The target is Polymerase nucleotidyl transferase domain-containing protein.

Target sequence: MSSWVKFRFSHLRRWREYAEKIAKATADLEPDSEVYVIGGVAEDRITVLSDIDILILIKRIIDSKEKKKLREVILLRAMDFYGLPFDAPVEIHIEDEEGAKRFFELSKKVIKIM

Starting nanobody, numbered sequentially along the chain: QVQLQESGGGLVQAGGSLRLSCTTSGRTSDILALSWFRQAPGEEREFVGAIQRLLGRTYYADSVKGRFTISRDNAKNTFYLQMNSLKTEDTAVYYCAAQNRKRVSDSPENMDYWGQGTQVTVSS

Computed backbone of the complex, before any changes:
């Protein structure tokens, strides 16, 4: 088994830990938000190419510029204060209630973290 | 472990301006928010304002809105309190404080680190 494959699965096994670190960082910055794990991790269909997809639901209207800034800052906080590995294969989706509808409609299962 | 050091206090006439600085050192990446408090003799510490370190959102007590501005220079690990249109009631020892966790708070009890304070005296 290649070192790349071992590396990927060592992170993917820790998906709950990583989601919890991101949720703590999110609560520090956006305390009224909700955090979910979605996608392949939530639906138990992980491959070596999978990311850990995390949906962050913001309880106000938010534009694309603020979504990008908030994603950056949440990741920085999670890494700097809560110890998220910088190479963790996470994908963060920042959405308001309208934007989040498609994620809930398309998902077979979601896991609420916060 | 975060250290905070205020500077820039002094004597200023009413209507004047003064800029305070707070330099942070140590594990500064832990800081969620940086705050200014003030304490007049015989009074409790009063919230003046705060800035989120990463997002740059600012918060002000009603008594200083429109007169005071908080800003930051992340490259220098320093944040500032610009005080304009100063009044004699602004006379106090000014403290910077840092908060590592939770939403930005206006309560002294929620601050994790404090500076030693700098005197601001506004004369009539």

All structures and binding outcomes here come from computation, and none has been measured.

## Mutant 1: L32V and N100T

In the binder, L32 in CDR1 rests against target D28, while N100 in CDR3 touches target F81 and makes a backbone hydrogen bond to target R77. What happens with L32V and N100T?

The mutant ranks worse than the start, which remains the running best. No reliable pose emerges, so the contacts cannot explain why.

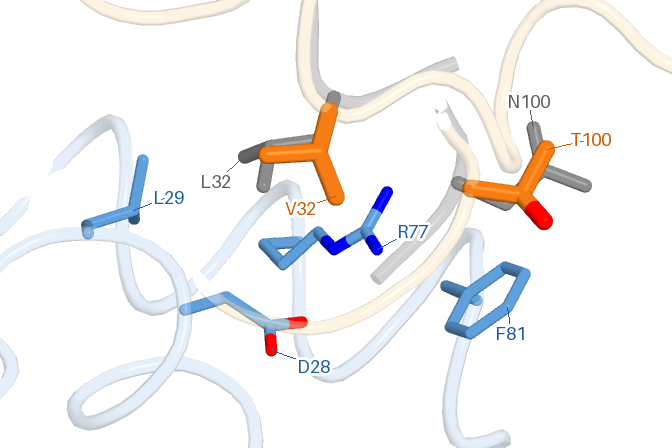
L32V and N100T are overlaid on the earlier pose near target D28, R77 and F81, with old side chains gray, new ones orange and target residues blue. The close-ups each come from a single predicted structure, whose polar contacts are dashed; only those that persist from model to model count as bonds in the text.

## Mutant 2: Q52G and K102H

Binder Q52 in CDR2 grazes target D28 and L29, and binder K102 in CDR3 just reaches D28. How do Q52G and K102H fare?

Predicted affinity decreases, and the binder's placement is uncertain. Glycine might loosen CDR2, but either swap could be responsible.

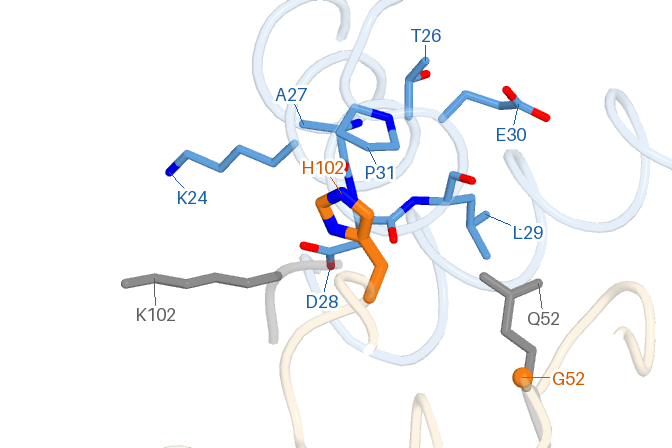
Q52G and K102H are overlaid on the earlier pose near target D28 and L29.

## Mutant 3: L54Y

Binder L54 in CDR2 lies against V73 on a target helix. What does L54Y do?

It is predicted to impair binding and yields no dependable pose. The larger, rigid ring may fit this spot less well than leucine.

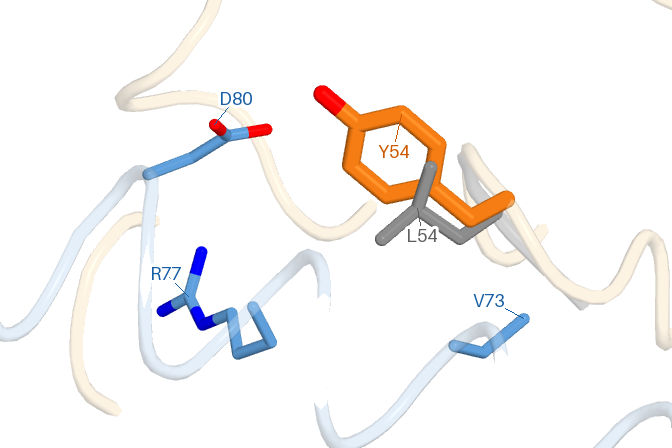
L54Y is superimposed on the earlier pose beside target V73, R77 and D80.

## Mutant 4: D30Y and N100L

Binder D30 in CDR1 and N100 each touch target F81 and form a backbone hydrogen bond to target R77. What follows from D30Y with N100L?

The pair ranks far better and becomes the running best. Both new residues keep the same contacts. More hydrophobic side chains plausibly suit the F81 ring, though neither swap can be credited alone.

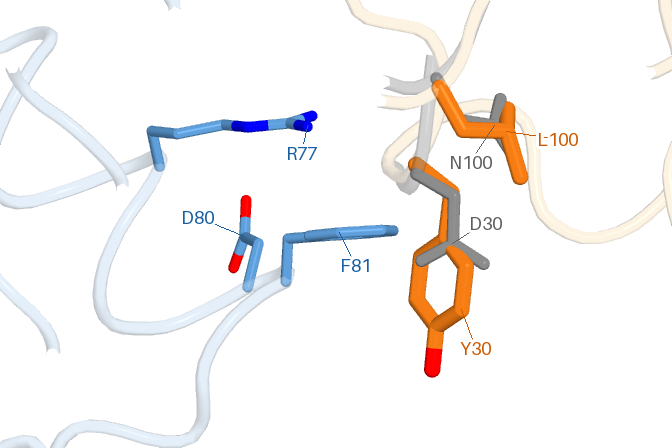
D30Y and N100L appear with target R77, D80 and F81.

## Mutant 5: K102G

In the running best, binder K102 has a backbone hydrogen bond to target D28. What comes of removing its side chain with K102G?

The swap is predicted to boost binding and is carried forward. The hydrogen bond persists, so the contacts do not explain the gain. Glycine may let the loop adopt this shape with less strain.

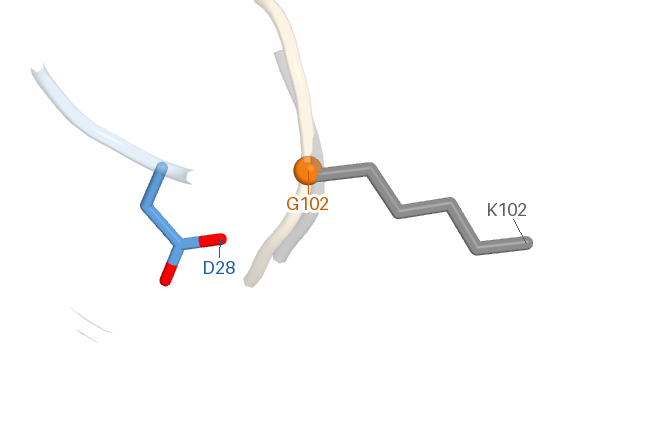
K102G is shown beside target D28.

## Mutant 6: L32V

Binder L32 now sits against both target D28 and R77. How does L32V do on its own?

Predicted affinity decreases sharply, with no convincing pose. Valine is shorter and branches nearer the backbone, so it may fail to fill the space leucine occupies.

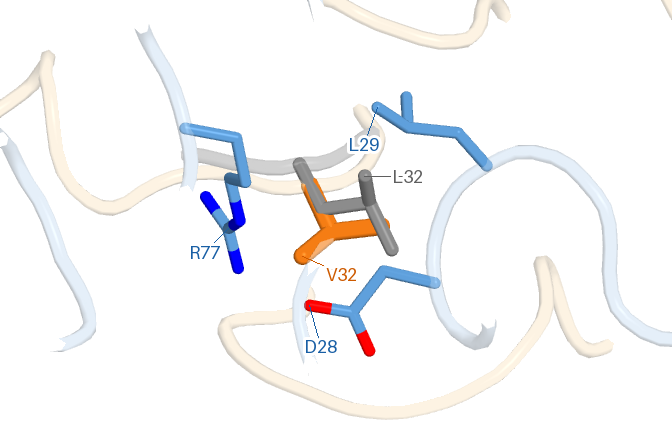
L32V is laid over the earlier pose near target D28, L29 and R77.

## Mutant 7: L54W

Binder L54 now contacts target V73 and R77. What is the effect of L54W?

The mutant ranks far worse. W54 keeps target V73 but trades R77 for L76. Binder Y30 gains target D80, while binder L55 loses V73. The bulky ring probably displaces its neighbor from the hydrophobic patch.

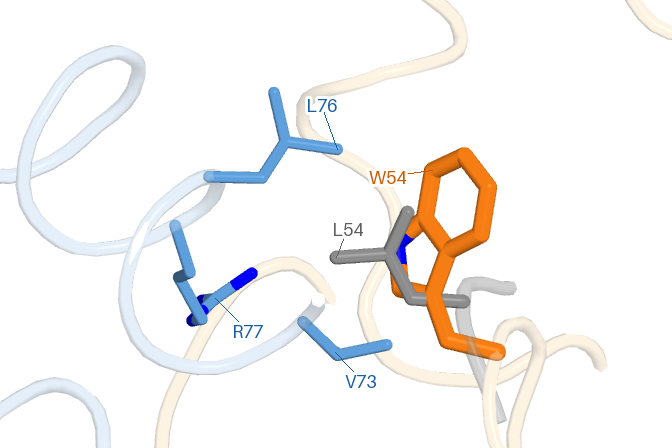
L54W appears with target V73, L76 and R77.

## Mutant 8: Y30D, L32I and L54Y

Binder Y30, L32 and L54 all meet target R77, and they touch target F81, D28 and V73, respectively. Where do Y30D, L32I and L54Y together rank?

They rank far worse, and no trustworthy pose results. L54Y is a suspect, having fared poorly alone, but the other swaps may contribute.

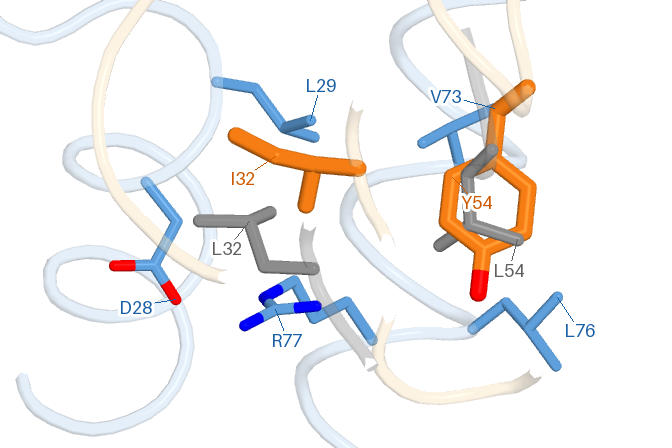
L32I and L54Y are shown with target D28, V73 and R77.

## Mutant 9: Y30I, L54F and G102K

Binder Y30 and L54 contact the target helix bearing V73, R77 and F81, while binder G102 bonds to target D28. What about Y30I, L54F and G102K?

The trio is predicted to diminish binding greatly, leaving the pose unresolved. Another ring at 54 and the return of lysine at 102 are both plausible costs.

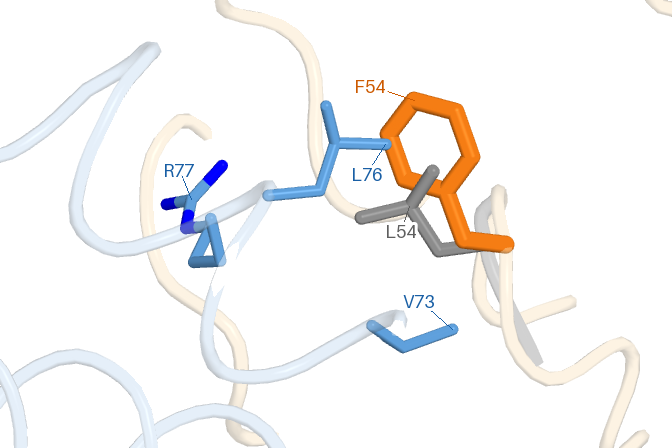
L54F is overlaid on the earlier pose beside target V73, L76 and R77.

## Mutant 10: Q52R and N110G

Binder Q52 only brushes target D28 and L29, and N110 in CDR3 makes no lasting target contact. What do Q52R and N110G bring?

Predicted affinity decreases steeply, and the binder cannot be placed reliably. Arginine may be too large here despite the nearby acid, although N110G could also alter CDR3.

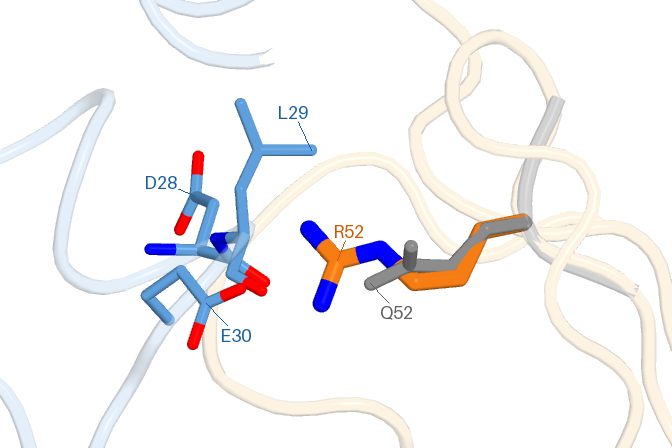
Q52R is superimposed on the earlier pose near target D28, L29 and E30.

## Mutant 11: L54Y, R101G and P108E

Binder L54 touches target V73 and R77. In CDR3, R101 leans on target F81, while P108 has no consistent partner. How do L54Y, R101G and P108E fare?

The mutant ranks far worse, without a clear pose. Removing the side chain that meets F81 may compound the cost of tyrosine at 54, but the effects cannot be separated.

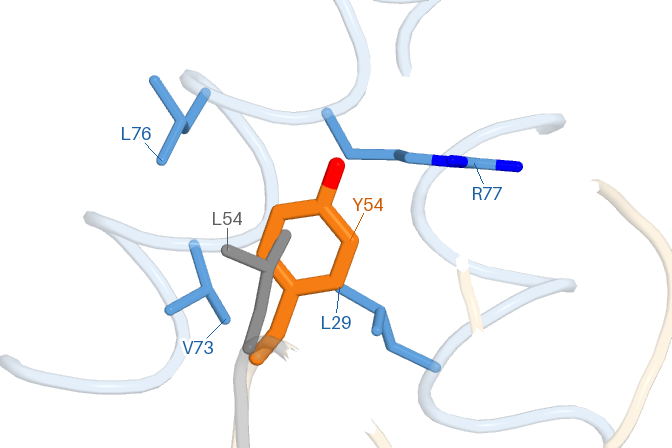
L54Y appears among target L29, V73, L76 and R77.

## Mutant 12: Y30D, L32N and L100T

Binder Y30 and L100 each touch target F81 and bond through the backbone to R77, while binder L32 rests on target D28 and R77. What happens with the polar swaps Y30D, L32N and L100T?

They are predicted to improve binding, giving a new running best. N32 contacts target D28 and hydrogen-bonds to its backbone. D30 keeps both contacts, and T100 keeps only the R77 bond. Binder S29 adds a backbone hydrogen bond to R77, and L54 reaches target L29.

Asparagine resembles leucine in shape but offers an amide, which may explain part of the gain. No mutant tests it alone.

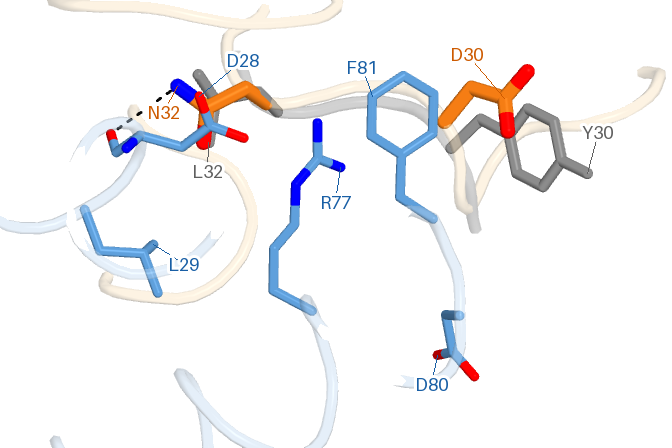
L32N and Y30D are shown with target D28, R77 and F81.

## Mutant 13: L34M and V104A

Neither binder L34 in CDR1 nor V104 in CDR3 touches the target consistently. Do L34M and V104A matter?

The pair ranks worse. The new residues also lack steady target contacts, so any cause is probably indirect, such as altered support for the loops.

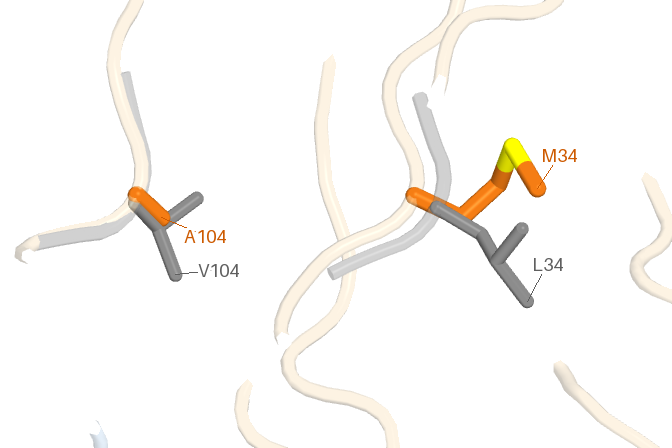
L34M and V104A are shown with no target residue near enough to draw.

## Mutant 14: R57N

Binder R57 in CDR2 forms salt bridges with target E30 and E66 and hydrogen-bonds to the target L29 backbone, but lies near the like-charged target R60. What does R57N do?

It is predicted to impair binding severely, and no credible pose remains. Short, neutral asparagine cannot make those salt bridges, which likely outweigh any repulsion from R60.

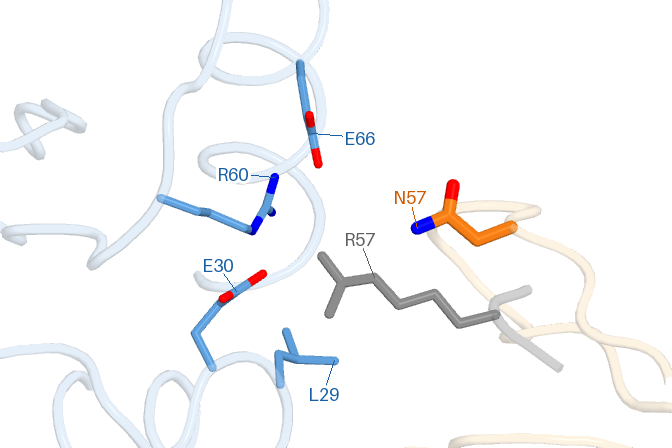
R57N appears with target L29, E30, R60 and E66.

## Mutant 15: R103K

Binder R103 in CDR3 lies on target P31 and forms a salt bridge with target D32. How does R103K compare?

Predicted affinity is about unchanged, and the running best keeps arginine. K103 retains P31 but loses the salt bridge, while binder T100 picks up target F81. The bridge may be worth little, or the new contact may offset its loss.

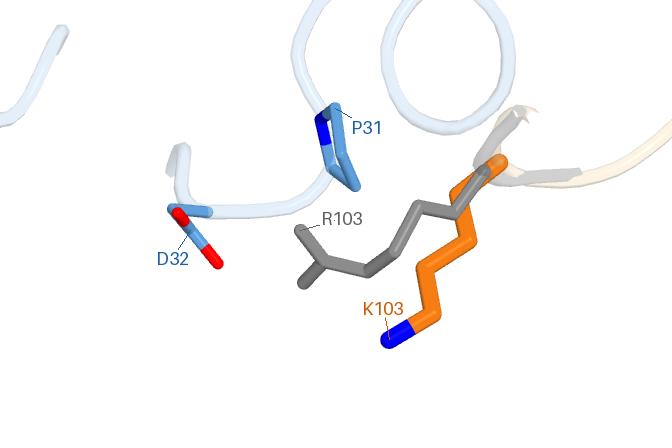
R103K is shown beside target P31 and D32.

## Mutant 16: I31Y and Q52F

Binder I31 in CDR1 skims target R77, and Q52 lightly touches target D28 and L29. What results from I31Y with Q52F?

The mutant ranks far worse and has no well-defined pose. Light contact need not mean spare room, and either ring might crowd the interface.

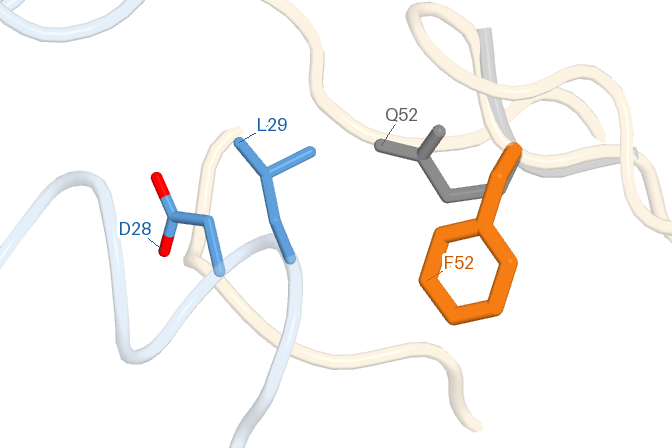
Q52F is laid over the earlier pose near target D28 and L29.

## What the predictions favor

Mutant 12 is the best overall and ranks far better than the start, from which it differs by L32N, N100T and K102G.

Final sequence: QVQLQESGGGLVQAGGSLRLSCTTSGRTSDINALSWFRQAPGEEREFVGAIQRLLGRTYYADSVKGRFTISRDNAKNTFYLQMNSLKTEDTAVYYCAAQTRGRVSDSPENMDYWGQGTQVTVSS

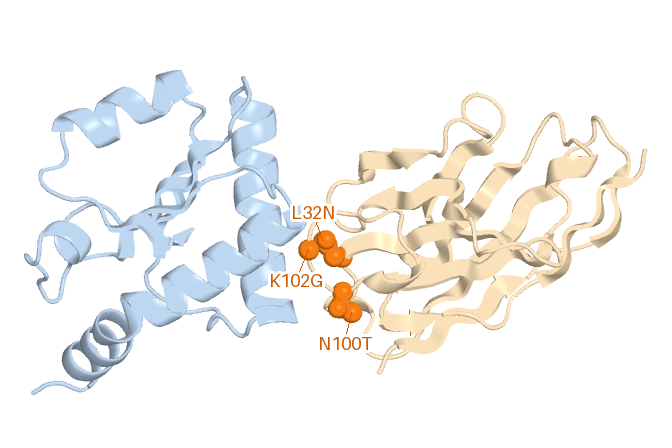
The final complex shows the target in pale blue and the binder in pale orange, with side chains that differ from the start as orange spheres.

In CDR2, the predictions favor leucines at 54 and 55 against the target's hydrophobic L29, L70 and V73, and arginine at 57 to pair with target E30 and E66.

In CDR1 and CDR3, they favor hydrogen bonds involving the backbone: binder positions 29, 30 and 100 to target R77, and asparagine at 32 and glycine at 102 to target D28. Binder D30 and R101 cover target F81. Tyrosine at 30 with leucine at 100 does well alongside L32, but the best design pairs aspartate and threonine with N32. Either arginine or lysine serves at 103.

The predictions argue against aromatic rings at 54, valine at 32 and asparagine at 57. Replacing Q52 or disturbing L34 and V104 also looks unfavorable, though that evidence comes only from combined swaps.